Designing a minibinder against Bilophila phosphoglycolate phosphatase

The surface this binder covers on phosphoglycolate phosphatase from Bilophila is made of several helices and the loops beside them. The binder, 88 residues long, lays its own three helices across that surface. All structures and binding effects described here come from computation, and none has been measured in a laboratory.

Target sequence: MMQSSVTTLASLLERTFPAGLSGLIFDCDGVMVDSRDVNIGYYNLLLREVGKPPITPEQAGYVQMSTAKEALEYIFSPEELKLLPAIAERYPYRDVALPQLELEPGLADMLHWLRERGVRLGIHTNRGSGMWDLLARFNLCEMFDPVMTAEIVPSKPDPAGVHRILETWKFGPESVGFIGDSATDAAAAQGGGVPLLAYNSPDLPAAVHVDNFAHLRSALERLPRLGRT

Starting binder sequence: SSEAEKKLAEAFKKYEEAEKKFLEAQKKWLESGKKDEELKKELDEADEEFYEAFKELIEEEDKEFIERYKDVASEDDLLKLLKLFRKF

Folding the sequences together gives this model.
Amino acid sequence: MMQSSVTTLASLLERTFPAGLSGLIFDCDGVMVDSRDVNIGYYNLLLREVGKPPITPEQAGYVQMSTAKEALEYIFSPEELKLLPAIAERYPYRDVALPQLELEPGLADMLHWLRERGVRLGIHTNRGSGMWDLLARFNLCEMFDPVMTAEIVPSKPDPAGVHRILETWKFGPESVGFIGDSATDAAAAQGGGVPLLAYNSPDLPAAVHVDNFAHLRSALERLPRLGRT
Amino acid sequence: SSEAEKKLAEAFKKYEEAEKKFLEAQKKWLESGKKDEELKKELDEADEEFYEAFKELIEEEDKEFIERYKDVASEDDLLKLLKLFRKF
Repeated sequence: MMQSSVTTLASLLERTFPAGLSGLIFDCDGVMVDSRDVNIGYYNLLLREVGKPPITPEQAGYVQMSTAKEALEYIFSPEELKLLPAIAERYPYRDVALPQLELEPGLADMLHWLRERGVRLGIHTNRGSGMWDLLARFNLCEMFDPVMTAEIVPSKPDPAGVHRILETWKFGPESVGFIGDSATDAAAAQGGGVPLLAYNSPDLPAAVHVDNFAHLRSALERLPRLGRT
Repeated sequence: SSEAEKKLAEAFKKYEEAEKKFLEAQKKWLESGKKDEELKKELDEADEEFYEAFKELIEEEDKEFIERYKDVASEDDLLKLLKLFRKF
């Protein structure tokens, strides 16, 4: 079963990247970390502190694909927004939310293995500069170049971040994959001309579906051209 | 408000023009097989212009945010809010 799954994945990767794989772009939330419940918990903490009920299903859906600015403006009125800095000083995201996050299984080992083989690694996230706090928590600050945050490029689904990464790497989109989990990832990848590798998202239309980074690593190991040389 | 909105609209227009220029330059360079030095120079210049236009857009968005909410919160509170948005 597992060996058959890796063989099938390897064949699909070879067809998807016929010229080889030179770079991988990673989404953060839902790919590197399973952050949904942790982030909702933090928004609920903020809501509680201003005397409001927990996040609604509509709000939860919106914030999963939004920057912090977009999310907070959606959830809170202007009068409530002015209260949030003091609340966040008492309960900083870095101290309350980040410690609850864990890297997805097999990710760290795969990232180190890919870097050793000369594969370029980049991030395209709708998170702000707080992305660096997350990378520091997991000792990954030197693993990615570039790191595209909401302060540097327009947020997904806009493909500008993908275009910027491709320009930084100086090679074509046909040798680059985008590992994501959402419709905004799919749209950004499509607009950038790079295949989507959907992580733990079987219903998301994608060139490749991945549910295990150890399996992805094993499949990539079979690719004839992996890395810059 | 009107002046901040005008500056934001100008920055957005510059951003859109720079993005289009960058995408066209990228397409040409990729179609050349990545071997045309003149197209590469054009792409690098367009990339730099795009990056700077986006930075200016973000700055004008921040100024418009402060102007929009100036009657609801102090400028100090609004600056703290902008800082908070970056910490997630």

Each variant is made from the baseline, the best design up to that point, and compared with it. Mutations always refer to the binder.

What is the predicted binding outcome of Tyr69→Ala + Val72→His?

Result: A large reduction. In the baseline, these residues at the end of helix 2 both rest against target Pro78. Tyr69 also hydrogen-bonds to target Glu73, and Val72 makes a backbone hydrogen bond with target Lys82. The variant cannot be placed reliably, so its contacts are unknown. Alanine lacks the ring and hydroxyl, and histidine is bulkier and more polar than valine, so either could be responsible.

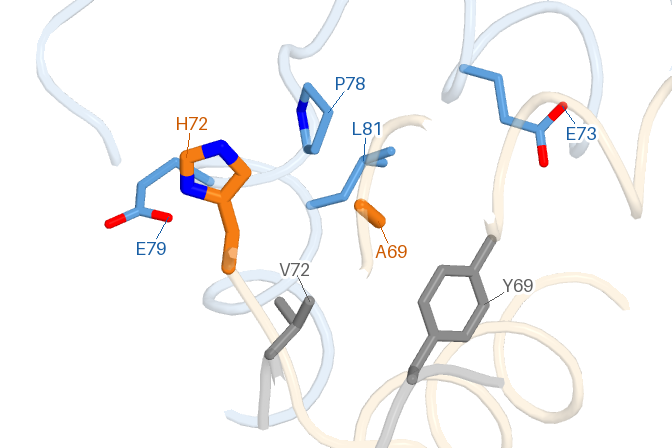
Val72→His and Tyr69→Ala near target Glu73, Pro78, Glu79 and Leu81, with old side chains in gray, new ones in orange and target residues in blue. Only one of the repeated predictions is pictured each time, with dashes for its possible hydrogen bonds; the discussion ignores those that don't recur across predictions.

Can you tell whether Phe22→Met + Leu43→Phe + Leu81→Phe affects binding?

Result: It seems to, as predicted binding weakens. Baseline Phe22, in helix 1, lies against target His163, and Leu43, in helix 2, against target Glu167. Binder Leu81, in helix 3, meets the target's own Leu81 and Pro85. No dependable pose emerges for the variant. Losing a flat ring at one site or crowding the other two could disturb the fit.

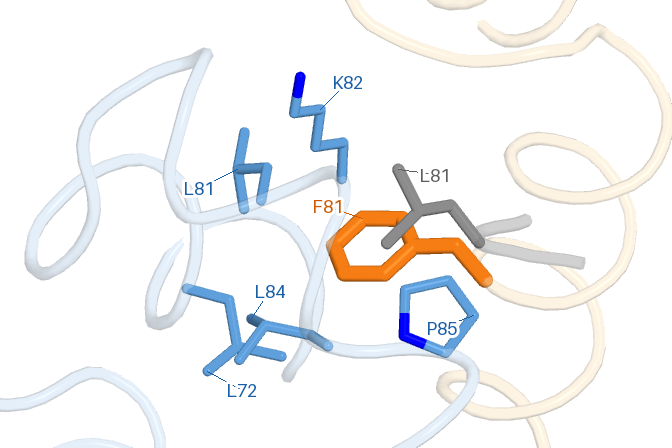
Binder Leu81→Phe beside target Leu72, Leu81, Lys82, Leu84 and Pro85.

Does Phe50→Met + Phe65→Gly + Arg86→Ser leave binding unchanged?

Result: No, computed binding goes down sharply, and the binder's position becomes uncertain. In baseline helix 2, Phe50 covers target Ala160 and Phe65 leans on target Lys69. Arg86, in helix 3, forms a salt bridge with target Glu151 and backbone hydrogen bonds with target Ser129 and Gly130. Serine cannot keep the salt bridge, both rings are gone, and glycine tends to loosen a helix. Any of these may contribute.

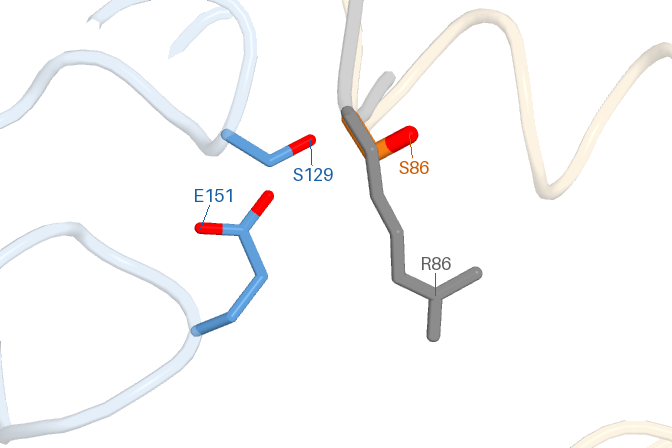
Arg86→Ser beside target Ser129 and Glu151.

What does Lys34→Gly + Arg86→His do to predicted binding?

Result: It reduces it. Lys34, in the loop after helix 1, touches target Phe171, whereas glycine makes no lasting contact. His86 only grazes target Gly128, giving up arginine's links to target Ser129, Gly130 and Glu151. Histidine is shorter and mostly uncharged, so it is probably a poor partner for the glutamate, although the loop mutation may also matter.

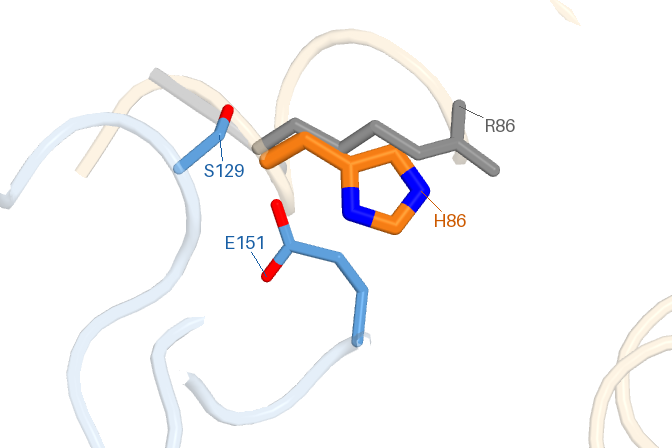
Arg86→His beside target Ser129 and Glu151.

Is binding affected by Phe65→Asp + Phe88→Tyr?

Result: Apparently so, with modelled binding weakening greatly. Baseline Phe88, the binder's last residue, sits in a hydrophobic pocket lined by target Tyr42, Tyr43, Ala68, Leu72 and Tyr93. The variant has no trustworthy pose. Tyrosine's hydroxyl may be hard to accommodate there, and Asp65, despite its opposite charge, may not replace the ring that lay along target Lys69.

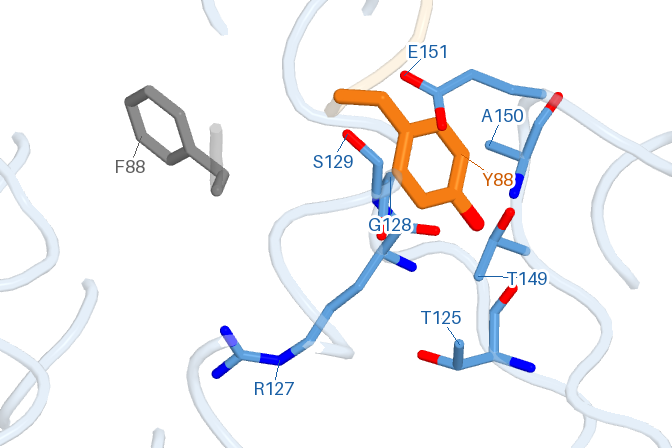
Phe88→Tyr, with the variant overlaid on the baseline's pose, near target Thr125, Arg127, Gly128, Ser129 and Glu151.

Does binding stay the same with Leu43→Ile + Asp44→Ser + Leu81→Gln?

Result: No, it is predicted to fall steeply, and no clear placement is found. Serine removes a negative charge close to target Glu167, which might ordinarily help. However, isoleucine reshapes the neighboring contact with that glutamate, and glutamine brings a polar amide to the nonpolar patch of target Leu81 and Pro85. That mismatch is a plausible cause, but it is not tested alone.

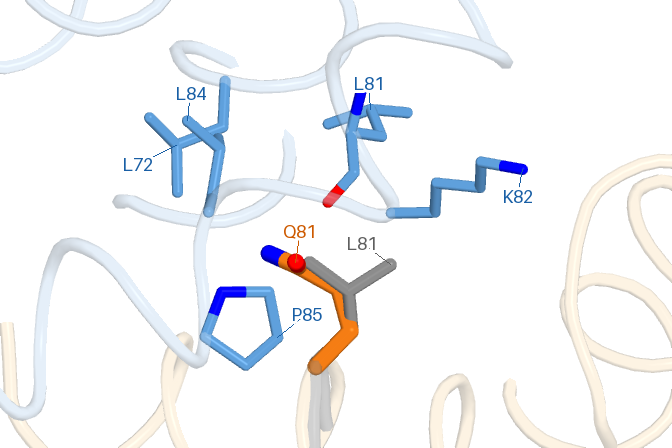
Binder Leu81→Gln beside target Leu72, Leu81, Lys82, Leu84 and Pro85.

What is the expected binding outcome of Leu23→Phe + Phe88→Leu?

Result: An improvement. In helix 1, Leu23 touches target His163, while the larger Phe23 also reaches target Pro159. Leu88 keeps contact with target Tyr42 and Tyr93, lets go of the rest of the pocket, and adds a backbone hydrogen bond to target Gly128. Next door, binder Lys87 gains a salt bridge with target Asp133 and a backbone bond with target Gly130. Wider coverage by the ring, a reseated tail, or both may explain the gain. Both mutations enter the baseline.

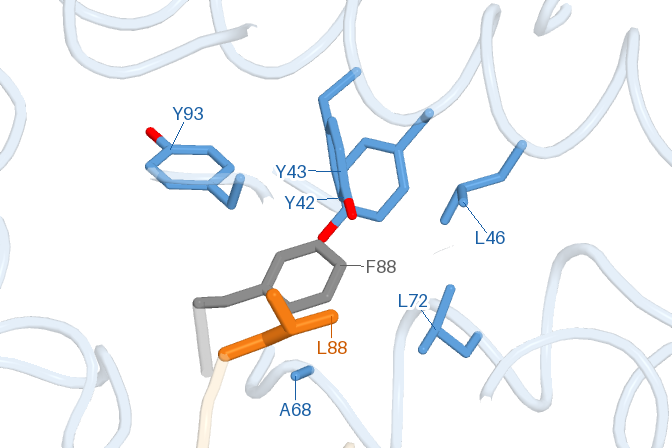
Phe88→Leu among target Tyr42, Tyr43, Leu46, Ala68, Leu72 and Tyr93.

Would you expect Lys34→Arg + Asp47→His to affect binding?

Result: It doesn't appear to in the prediction. Arg34 turns a glancing loop contact into a salt bridge with target Glu174. In helix 2, His47 trades aspartate's salt bridge with target Arg164 for hydrogen bonds to both Arg164 and Glu167. Meanwhile, binder Lys40 loses a salt bridge to target Glu167, and Lys87 leaves target Gly130. Gains and losses may cancel, and neither mutation is kept.

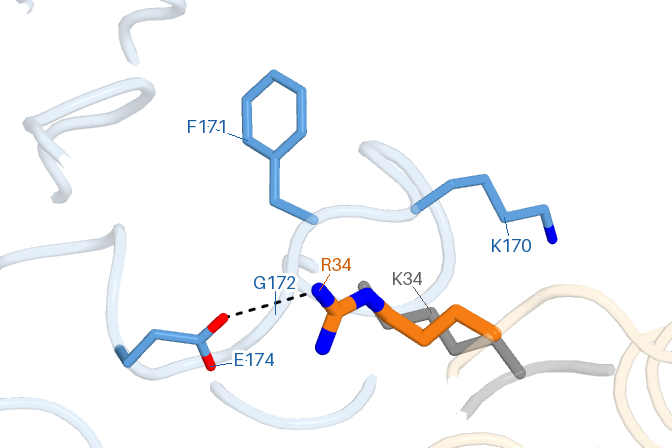
Lys34→Arg beside target Lys170, Phe171, Gly172 and Glu174.

Does Glu19→Gln + Leu30→Phe + Tyr51→Phe leave binding as it was?

Result: No, predicted binding goes up. In helix 1, Glu19 sits near the like charge of target Asp158, whereas neutral Gln19 hydrogen-bonds to it. Leu30 reaches only target Pro173, but Phe30 also spreads over target Leu166, Lys170 and Phe171. In helix 2, Tyr51 lies against target Arg164, which Phe51 merely brushes. Relieved repulsion and broader nonpolar contact are the likeliest benefits. All three mutations are carried forward.

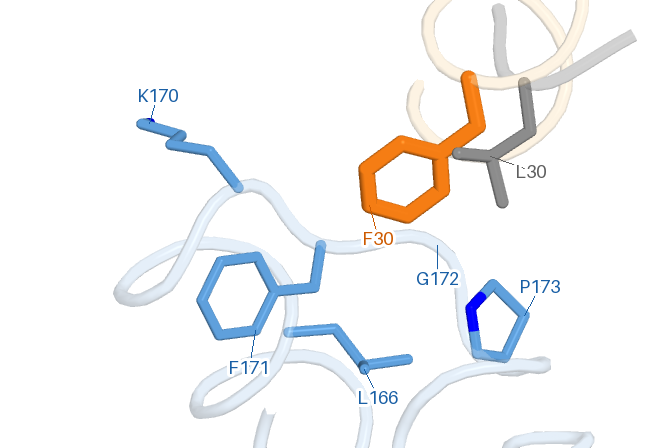
Leu30→Phe beside target Leu166, Lys170, Phe171, Gly172 and Pro173.

How does computed binding respond to Phe12→Asn + Asp47→Asn?

Result: It improves. Position 12, in helix 1, has no persistent target contact before or after. Asn47 gives up the salt bridge to target Arg164 and the repulsion from target Glu167, touching both only lightly, while binder Arg86 gains contact with target Glu151. The contacts do not clearly explain the improvement. Removing the charge might help, but the earlier His47 variant also removes it without a net gain. Both mutations join the baseline.

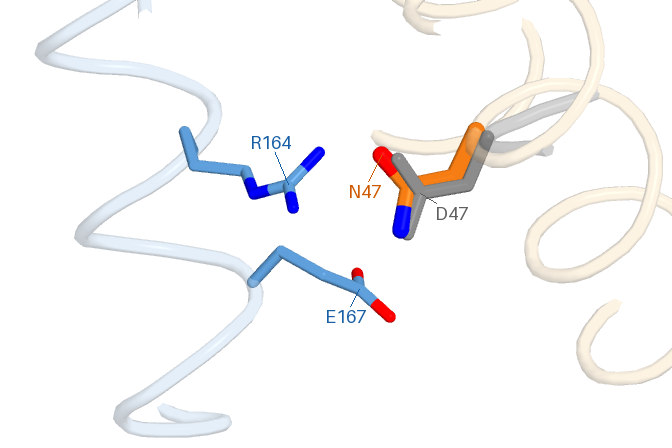
Asp47→Asn beside target Arg164 and Glu167.

Can you tell whether Tyr15→Met + Gln19→Lys changes binding?

Result: It seems to, as modelled binding improves. In helix 1, Met15 keeps tyrosine's contact with target Pro154 but loses its hydrogen bond to target Asp158. Lys19 replaces glutamine's hydrogen bond to Asp158 with a salt bridge and also touches target Ala160. Elsewhere, binder Asp44 pairs with target Lys170, though Glu16 now lies near Asp158. The progression from acid to amide to base at position 19 suggests that complementing Asp158 helps. Both mutations are retained.

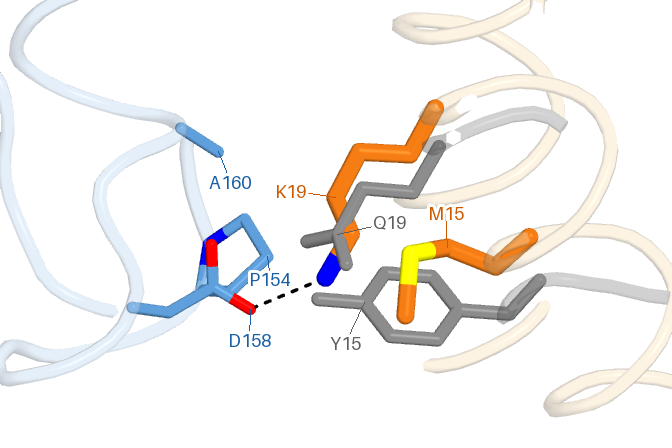
Gln19→Lys and Tyr15→Met beside target Pro154, Asp158 and Ala160.

Is binding unchanged by Tyr69→Lys + Lys87→Leu?

Result: No, it is predicted to drop a long way. Lys69 of the binder forms a salt bridge with target Glu73 but lacks tyrosine's contacts with target Pro78 and Leu81. Near the tail, Leu87 loses the salt bridge to target Asp133 and just skims target Tyr93. The binder shifts, pulling Met15 off target Pro154 and Lys19 off target Asp158. The new charge pair apparently cannot offset these losses.

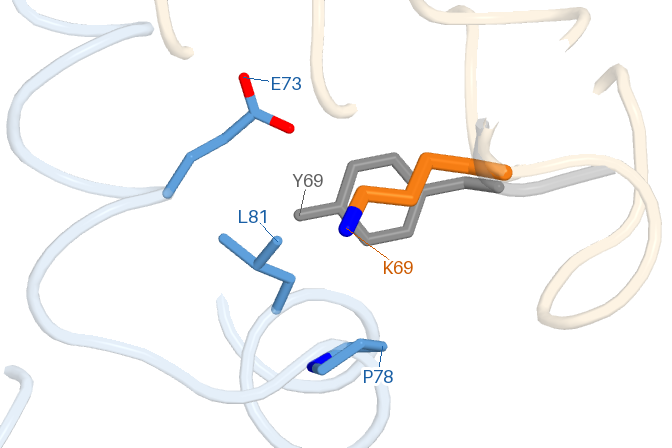
Tyr69→Lys, with the baseline binder overlaid on the variant's pose, near target Glu73, Pro78 and Leu81.

What is the predicted outcome of Phe22→His + Phe54→Ile?

Result: A large reduction. Baseline Phe22 lies across target His163, Arg164 and Glu167, and Phe54, in helix 2, covers the target loop from Glu151 to Pro154. The variant adopts another pose, with His22 against target Gln190 and Ile54 against target Pro157 and Ala183. This suggests that one or both phenylalanines help hold the binder in place.

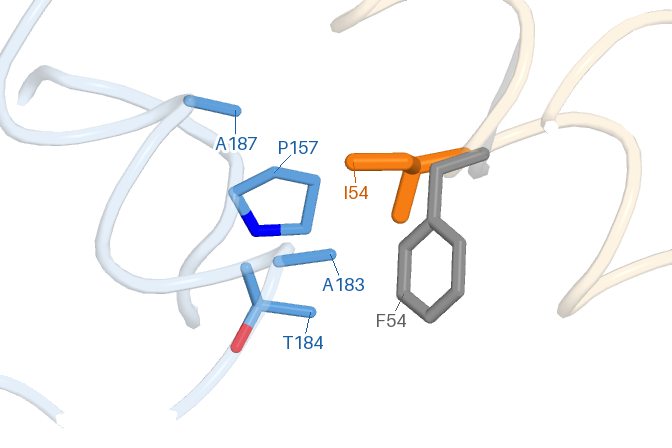
Phe54→Ile, with the baseline binder overlaid on the variant's pose, near target Pro157, Ala183, Thr184 and Ala187.

Would Phe54→Leu + Val72→Asn affect binding?

Result: It seems so, and computed binding weakens greatly. Leu54 still touches target Val153 and Pro154 but no longer Glu151 or Ile152. Asn72 stays by target Pro78 and hydrogen-bonds to target Glu79, but the backbone bond to target Lys82 disappears. Position 54 may need the breadth of a ring, and position 72 a compact nonpolar group, though the two effects cannot be separated.

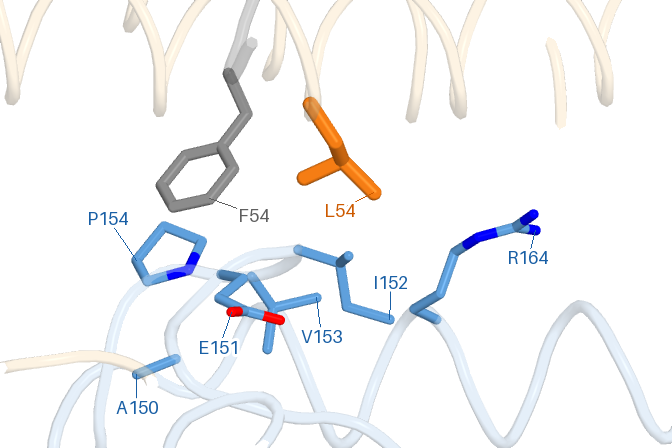
Phe54→Leu beside target Glu151, Ile152, Val153, Pro154 and Arg164.

Does Trp29→Phe + Lys40→Asn + Asp76→Glu leave binding unchanged?

Result: Yes, predicted binding is about the same. In helix 1, Phe29 retains only a trace of tryptophan's contact with target Lys170. In helix 2, Asn40 replaces a repulsion from that lysine with a hydrogen bond. Position 76, in helix 3, has no consistent target contact either way. The better charge arrangement may balance the smaller ring, and the baseline stands.

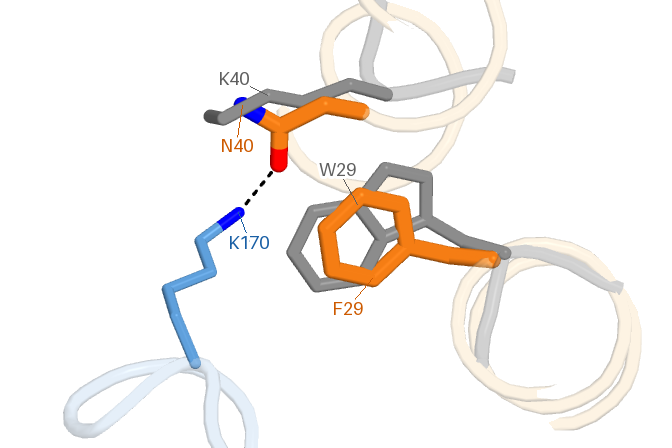
Lys40→Asn and Trp29→Phe beside target Lys170.

What binding outcome is expected from Phe22→Leu + Lys40→Ile + Leu81→Val?

Result: A large reduction. Leu22 keeps target His163 but loses Arg164 and Glu167. Binder Val81 keeps target Pro85 but falls short of target Leu81. Ile40 rests against target Lys170 without the former repulsion. Binder Phe23 also slips off target Pro159 and Ala160, and Phe30 off target Leu166. The smaller side chains at 22 and 81 probably leave the interface underfilled.

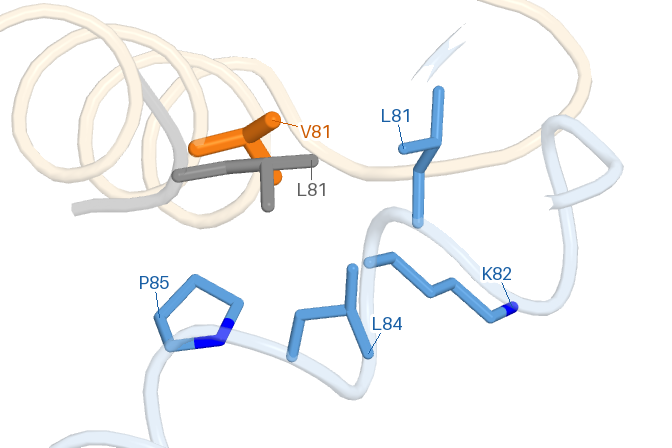
Binder Leu81→Val beside target Leu81, Lys82, Leu84 and Pro85.

The best design overall is the baseline established by Tyr15→Met + Gln19→Lys. Relative to the start, it carries Phe12→Asn + Tyr15→Met + Glu19→Lys + Leu23→Phe + Leu30→Phe + Asp47→Asn + Tyr51→Phe + Phe88→Leu. It is predicted to bind far better, with a confidently modelled interface.

Final binder sequence: SSEAEKKLAEANKKMEEAKKKFFEAQKKWFESGKKDEELKKELDEANEEFFEAFKELIEEEDKEFIERYKDVASEDDLLKLLKLFRKL

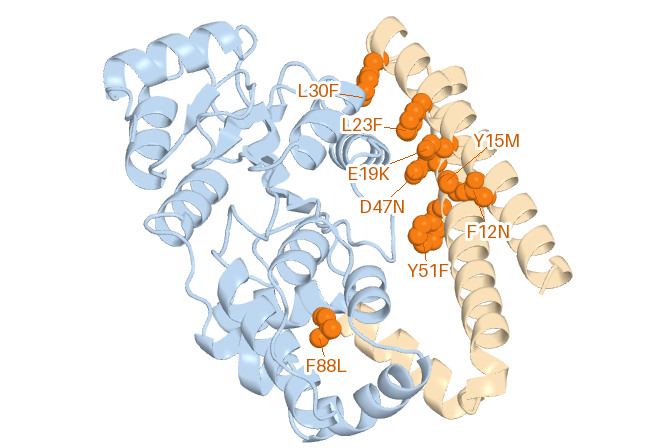
The whole final complex, with the target in pale blue, the binder in pale orange and side chains that differ from the start as orange spheres.

What does this target want from a binder? Because mutations always come in groups, preferences at single positions are inferences. The predictions favor broad aromatic coverage of the target's stretch from Glu151 to Pro173, supplied by phenylalanines at binder positions 22, 23, 30, 50 and 54. Across the target helices from Lys69 to Pro85, they favor keeping binder Phe65, Tyr69, Val72 and Leu81. Leucine at 88 suits the pocket formed by target Tyr42 and Tyr93.

Among polar contacts, the predictions favor positive side chains facing target acids: Lys19 with Asp158, Arg86 with Glu151 and Lys87 with Asp133. Neutral Asn47 fits between the opposite charges of target Arg164 and Glu167, and the rim near target Lys170 tolerates some variation.

The changes to avoid are an acid facing target Asp158, smaller side chains at binder positions 22 and 54, replacement of Tyr69, Leu81 or Arg86, and polar groups in place of snug nonpolar ones. A new salt bridge or hydrogen bond does not ensure stronger predicted binding, especially when close packing is lost along the way.